The target is Csx14, a CRISPR-associated protein from Archaea. Its binding site combines helices, strands and loops, with hydrophobic and charged side chains.

Target sequence: MTYLIACLSTGKGTWGHVSRLIKSEDWEKVFLITNEFGKERFSPDKDTRLVLVPNKLHINKMVELIKEQLKNQIDDTQVAVNFVSGTGKEHMALVSALLKMGLALRFVYMDDDKWIEL

The binder is a nanobody (VHH), starting as: DVQLVESGGGLVQPGGSLRLSCAASGFVSNLEAMGWFRQAPGKEREFIGAIMVNLGVAYYAISERGRFTISRDNSKNTLYLQMNSLRPEDTAVYYCAAPSELSDFLELPSVYDYWGQGTLVTVSS

Backbone model:
């Protein structure tokens, strides 16, 4: 069972991709990275793990905040990641944080009706 | 095809609460989202919010954050709208809707392919 980390924020046509990726596999846990928009507009259910990372912060603070929120949450040496949603700044902060936590990254993408690893 | 049927509308006093239901039937296994709209007389349909089923996240119009709560019973394919602190301006026909695919444009009625018949909510002293 693999941990999945995906962004979910303002984006053009990306929420469906993330939704189908989550449904396509029995992931160990799924973390959804979002920003001020998601803080205002998204309400997670009890099983949904939102990680709030404000885009207004300096990128070094975003990295620290991601590491703090994911500390001790991933019991593995690698994670699956998906970056079709989110901003480049969010992606840079997330990749940096995960690598500094000593995690290998597996890039996963929803290809038609099944996911693939890039 | 998906069929949507709303229920639970009625007359309620200002400050009161009401819970609406939307039963989904037909080909429901691939529904990615279900949402609520309302339409007051002489006005366009107004987005309230939607649940993104596989994400486990409700998405709200900014104006409706706080008084209204959307939830879903997956075992019954039923969407709920809990409305609290109701005001006369909440008087409208309330519609349940679902798109055939999840879109980032969930506030737009045009992305929804399936609609219920609506249920009338009247808030009056």
């Amino acid at each position: 069972m693999t941990y999945l980390i995906a962004c979910l924020s303002t984006g053009k046509g990306t929420w469906g991709h993330v939704s189908r990726l989550i449904k396509s596999e029995d992931w160990e846990k799924v973390f959804l990275i979002t920003n001020e928009f998601g803080k205002e507009r998204f309400s997670p259910d009890k099983d949904t793990r939102l990680v709030l990372v404000p885009n207004k912060l300096h990128i070094n603070k975003m990295v620290e905040l991601i590491k703090e929120q994911l500390k001790n949450q991933i019991d593995d040496t690698q994670v699956a990641v998906n970056f079709v949603s989110g901003t480049g700044k969010e992606h840079m902060a997330l990749v940096s944080a995960l690598l500094k936590m000593g995690l290998a990254l597996r890039f996963v993408y929803m290809d038609d009706d099944k996911w693939i690893e890039l | 095809d998906v069929q949507l049927v709303e229920s639970g509308g009625g007359l309620v006093q200002p400050g009161g609460s009401l819970r609406l239901s939307c039963a989904a039937s037909g080909f429901v296994s691939n529904l990615e989202a279900m949402g609520w709209f309302r339409q007051a007389p002489g006005k366009e349909r107004e987005f309230i919010g939607a649940i993104m089923v596989n994400l486990g996240v409700a998405y709200y119009a900014i104006s409706e954050r706080g008084r209204f709560t959307i939830s879903r019973d997956n075992s019954k394919n039923t969407l709920y709208l809990q409305m609290n602190s109701l005001r006369p301006e909440d008087t409208a026909v309330y519609y349940c809707a679902a798109p055939s695919e999840l879109s980032d444009f969930l506030e737009l009625p045009s992305v929804y392919d399936y609609w219920g018949q609506g249920t009338l909510v009247t808030v009056s002293s």

Numbering is sequential along each chain, not by an antibody scheme. All structures and binding outcomes here come from computation rather than measurement. Each step makes replacements in the reference, the best binder so far.

## Step 1: N54M, V57Y

Q: The N54M, V57Y variant and the starting reference are predicted to bind about equally. True or false?

A: False; predicted binding is far worse. In the reference's CDR2, Asn54 hydrogen-bonds to target Ser19 and rests against Lys23, while Val57 meets target Phe42. The variant has no reliable pose. Bulkier side chains may crowd the site, but neither can be blamed alone.

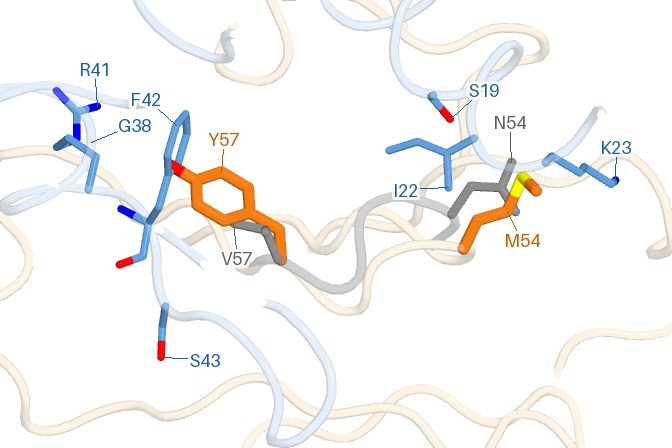
V57Y and N54M overlaid on the reference pose near target Ser19, Lys23 and Phe42, with old side chains gray, new ones orange and target residues blue. Each close-up shows one of several predicted models, with close polar atoms joined by dashes; some don't hold up in repeat predictions, and the text doesn't count them.

## Step 2: D104M

Q: Rate D104M: helps, hurts or neutral?

A: It hurts predicted binding badly. Asp104 in CDR3 hydrogen-bonds to the backbone of target Gly13, Thr14 and Trp15, where a helix begins. A carboxylate suits the exposed amides there. Methionine cannot replace those bonds, which may explain why no convincing complex emerges.

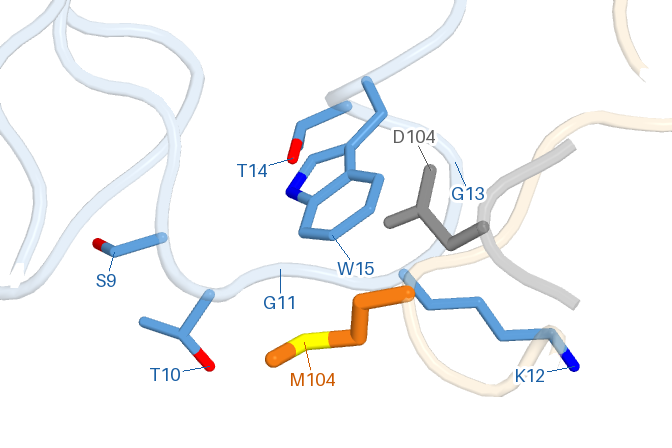
D104M beside target Gly13, Thr14 and Trp15.

## Step 3: Y59W

Q: Would the binder bind better or worse after Y59W?

A: Far worse, the model predicts. Binder Tyr59 nestles among target Trp15, Phe37, Arg41 and Phe42, hydrogen-bonding to Arg41. Tryptophan remains aromatic, but it lacks the hydroxyl and may be too large. The variant's placement is uncertain.

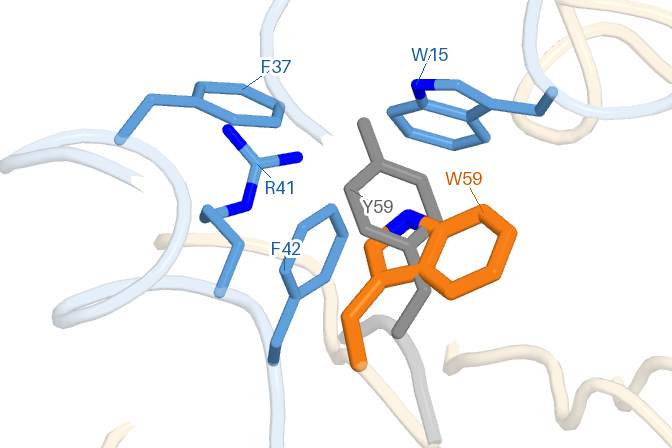
Y59W overlaid on the reference pose among target Trp15, Phe37, Arg41 and Phe42.

## Step 4: V57L

Q: The V57L variant and the reference are expected to bind about equally. True or false?

A: False; the variant is predicted to bind better and becomes the reference. Binder Val57 packs only against target Phe42, whereas Leu57 also reaches target Leu32, Pro44, Thr48 and Leu50. The longer side chain appears to fill a largely hydrophobic hollow.

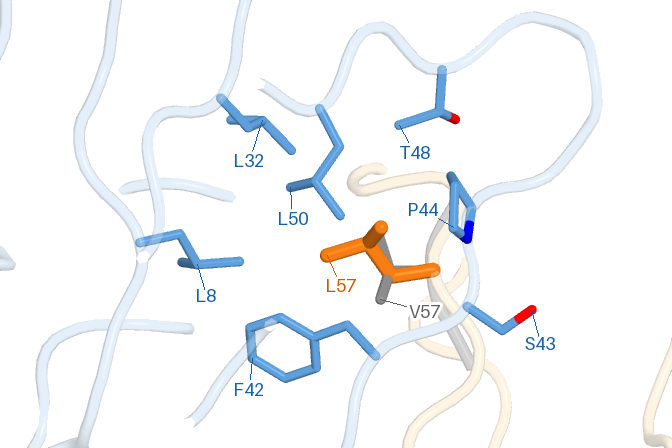
V57L among target Leu32, Phe42, Pro44, Thr48 and Leu50.

## Step 5: D104S

Q: Does D104S help, hurt or change little?

A: It greatly weakens modelled binding. Binder Ser104 hydrogen-bonds to target Trp15 and the Gly11 backbone, but no longer caps the helix as aspartate does. Elsewhere, binder Leu55 trades target Val18 for Ile22, and bonds from Asn30 to target Lys23 and Gly56 to target Thr48 disappear. Polarity alone seems insufficient at position 104.

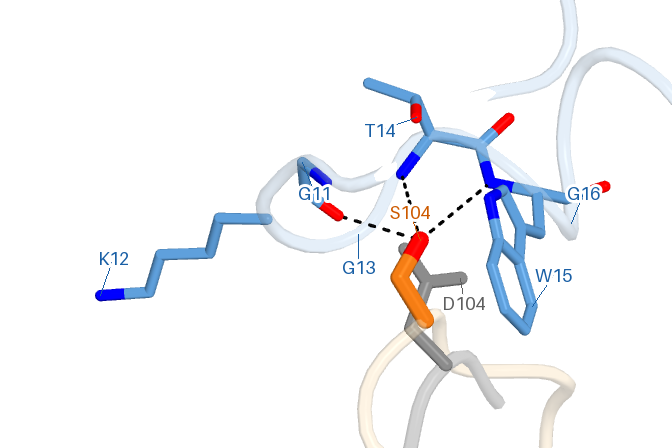
D104S beside target Gly11, Gly13 and Trp15.

## Step 6: N54I, L55F, Y59G, E107K

Q: Would the nanobody bind better or worse after N54I, L55F, Y59G and E107K?

A: Much worse in the prediction, with no trustworthy pose. The binder gives up Tyr59's ring, Asn54's hydrogen bond and Glu107's salt bridge to target Arg41. Phenylalanine may also crowd target Leu8, Val18 and Ser19, where binder Leu55 sits. These effects cannot be separated.

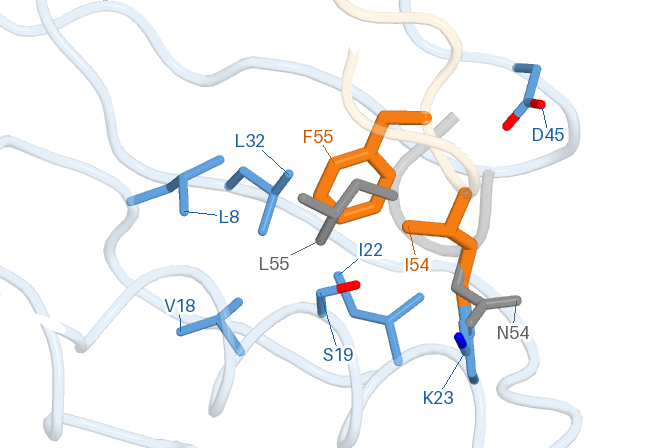
L55F and N54I near target Leu8, Val18, Ser19 and Lys23.

## Step 7: N54H, L55Q, L57H, A58D

Q: N54H, L55Q, L57H and A58D leave predicted binding about the same. True or false?

A: False; it falls sharply, and the complex is poorly defined. Both binder leucines give way to more polar residues, plausibly a poor match for their hydrophobic surroundings. Binder Ala58 pairs with target Ser43 through backbone atoms, so that contact says little about aspartate's effect.

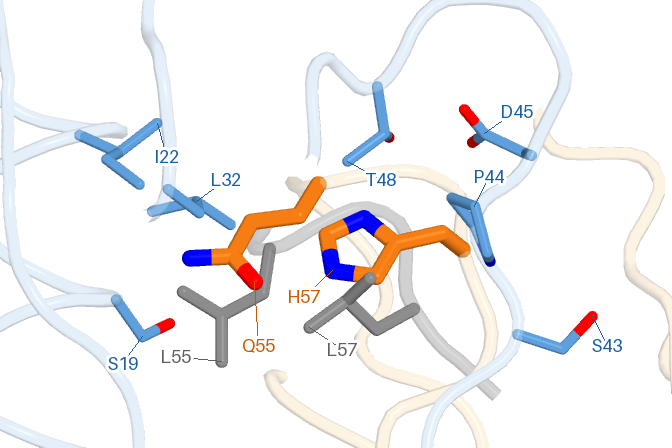
L57H and L55Q overlaid on the reference pose near target Ser19, Leu32 and Pro44.

## Step 8: N30S, N54A, L57I, A58S

Q: Rate N30S, N54A, L57I and A58S together: helpful, harmful or neutral?

A: About neutral for predicted binding, so the reference stays. Binder Ser30 and Ala54 lose the hydrogen bonds to target Lys23 and Ser19, and Ile57 reaches only target Phe42 and Thr48. Binder Ser58 keeps the backbone pairing with target Ser43, which binder Tyr60 now also touches. Both asparagines look dispensable, though compensation is possible.

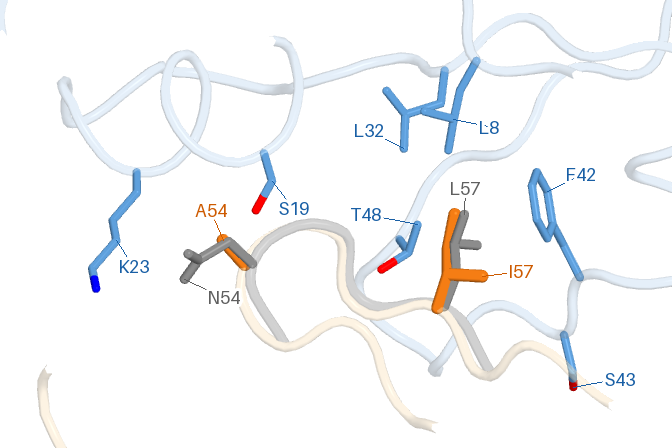
L57I and N54A near target Ser19, Lys23, Phe42 and Thr48.

## Step 9: Y59D

Q: Would the binder bind better or worse after Y59D?

A: Far worse, as computed, and no dependable pose is found. Aspartate might seem a partner for target Arg41, but it probably cannot make up for binder Tyr59's packing against the target's aromatic rings.

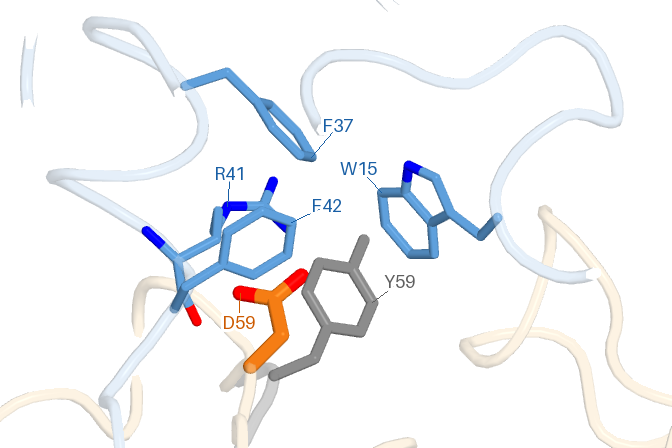
Y59D overlaid on the reference pose among target Trp15, Phe37, Arg41 and Phe42.

## Step 10: E32D, N54R, L102V, D104S

Q: With E32D, N54R, L102V and D104S, predicted binding matches the reference. True or false?

A: False; it is far weaker, with no reliable placement. Shorter side chains may compromise binder Glu32's salt bridge to target Arg20 and Leu102's contact with target Trp15 and Gly16. However, D104S is damaging alone, so the others remain hard to judge.

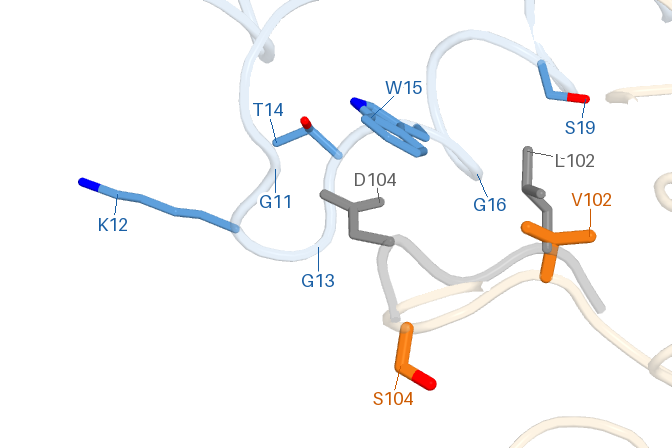
D104S and L102V overlaid on the reference pose near target Gly13, Trp15 and Gly16.

## Step 11: S29G, N30T, E32T, G56N

Q: Do S29G, N30T, E32T and G56N help, hurt or make no difference?

A: They hurt modelled binding severely. The replaced CDR1 positions let go of target Lys23 and Arg20. Binder Asn56 keeps the backbone bond to target Asp45 and packs against it, but neighbouring Leu57 loses target Leu32 and Thr48. Either region could account for the decline.

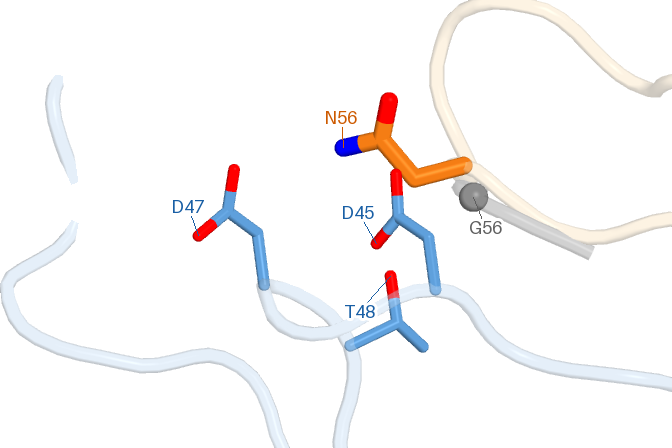
G56N beside target Asp45, Asp47 and Thr48.

## Step 12: Y59R

Q: Would the binder fare better or worse with Y59R?

A: Predicted binding is much worse, and the pose is unresolved. Arginine removes the aromatic ring and would put positive charge near target Arg41. Given the tryptophan and aspartate results, tyrosine's particular fit seems to matter.

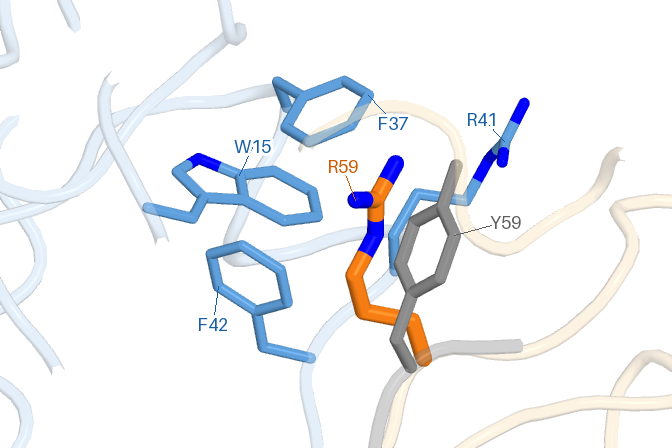
Y59R overlaid on the reference pose among target Trp15, Phe37, Arg41 and Phe42.

## Step 13: L55S, L102H

Q: The L55S, L102H variant is expected to bind about as well as the reference. True or false?

A: False; it is predicted to bind far worse and cannot be placed confidently. Serine probably leaves a gap beside target Leu8 and Val18, while histidine may fit poorly against target Trp15 and Gly16. Either loss of leucine packing could contribute.

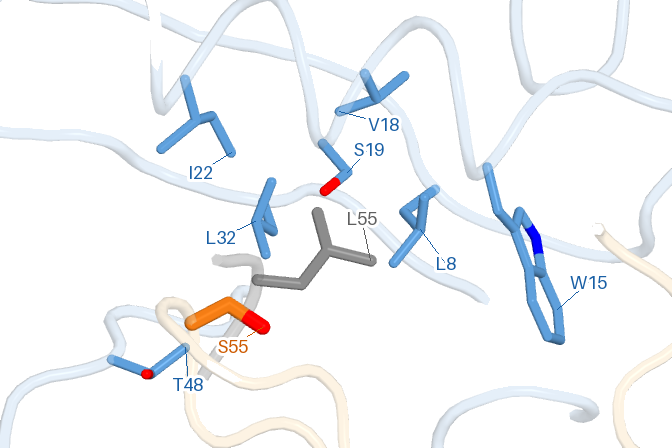
L55S overlaid on the reference pose near target Leu8, Val18 and Ser19.

## Step 14: E32R, M52D

Q: Rate E32R with M52D: helps, hurts or neutral?

A: The pair greatly hurts computed binding, leaving no credible pose. E32R reverses the charge facing target Arg20. M52D puts a carboxylate where methionine lies against target Trp15 and Phe42. Both are plausible mismatches.

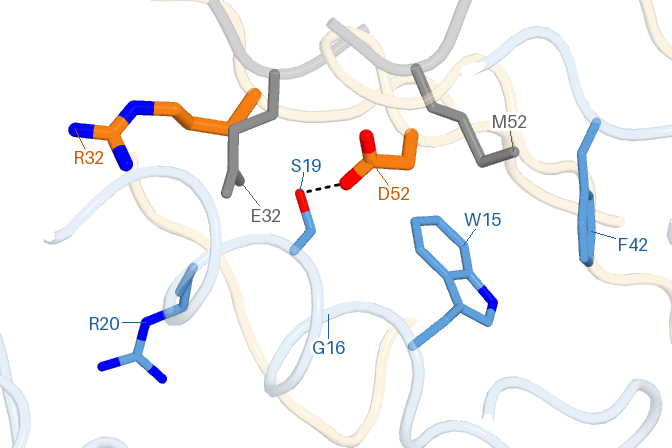
M52D and E32R near target Trp15, Arg20 and Phe42.

## Step 15: N54A, E101R

Q: Would the nanobody bind better or worse after N54A and E101R?

A: Better, by prediction, and both enter the reference. Binder Ala54 gives up the hydrogen bond to target Ser19 and only grazes that helix. Binder Glu101 has no persistent contact, whereas Arg101 lies against target Arg20. Arginines can stack despite their like charges, which may help here, but neither replacement is tested alone.

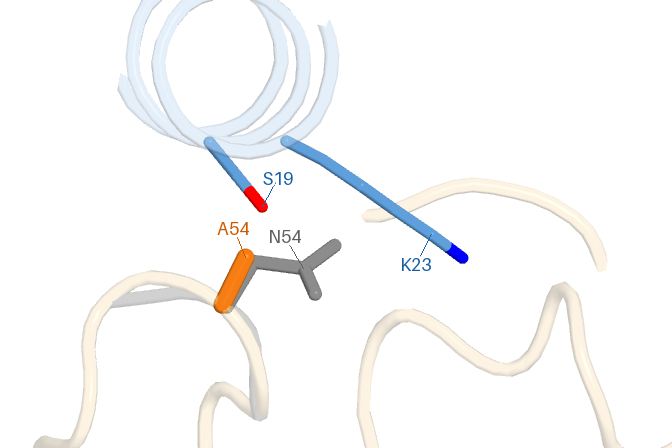
N54A beside target Ser19 and Lys23.

## Step 16: N30S, V53I, S100R, Y112W

Q: N30S, V53I, S100R and Y112W leave predicted binding about equal. True or false?

A: False; predicted binding improves, and all are kept. Binder position 30 brushes target Lys23 before and after, and the other replaced positions make no lasting target contact. Binder Glu32 gains packing against target Arg20, but the contacts do not clearly explain the improvement.

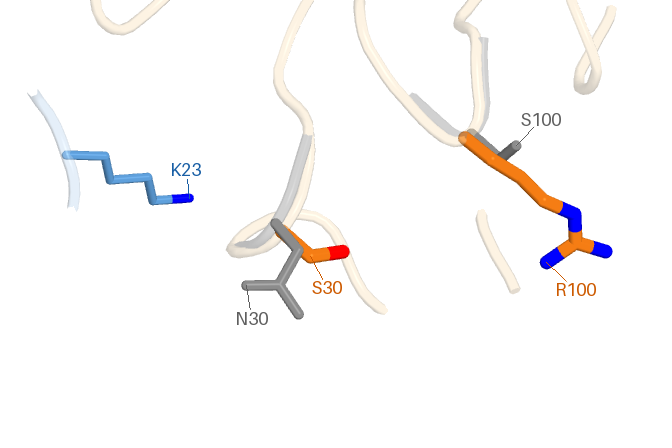
N30S and S100R, with target Lys23.

## What the predictions favor

The best design carries N30S, V53I, N54A, V57L, S100R, E101R and Y112W. It has a confidently modelled interface and is predicted to bind far better than the start.

Final sequence: DVQLVESGGGLVQPGGSLRLSCAASGFVSSLEAMGWFRQAPGKEREFIGAIMIALGLAYYAISERGRFTISRDNSKNTLYLQMNSLRPEDTAVYYCAAPRRLSDFLELPSVWDYWGQGTLVTVSS

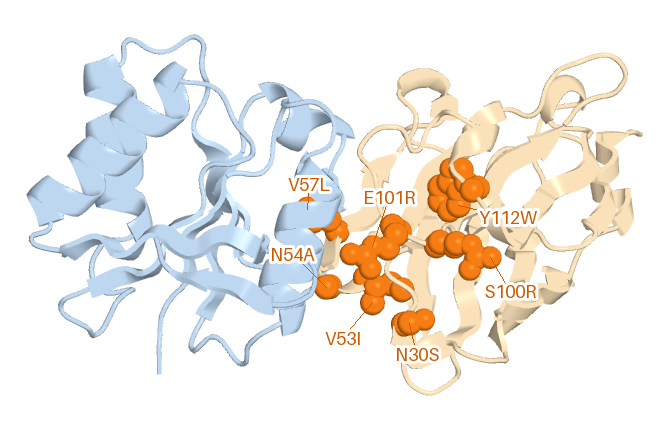
The final complex, with the target pale blue, the binder pale orange and side chains that differ from the start as orange spheres.

The predictions favor a binder with tyrosine at 59 for the target's aromatic cluster, aspartate at 104 for the helix start, and leucine at 57 for the hollow beside target Phe42. Single replacements support each choice.

Grouped replacements suggest, less firmly, keeping binder Met52, Leu55 and Leu102 hydrophobic, and Glu32 and Glu107 acidic opposite target Arg20 and Arg41. Binder Gly56, Ala58 and Tyr60 supply backbone pairing, while position 54 can be as small as alanine.

The predictions argue against losing or enlarging the ring at binder position 59 or removing the carboxylate at 104, and they caution against polar side chains at the hydrophobic contacts and charge reversals at the salt bridges.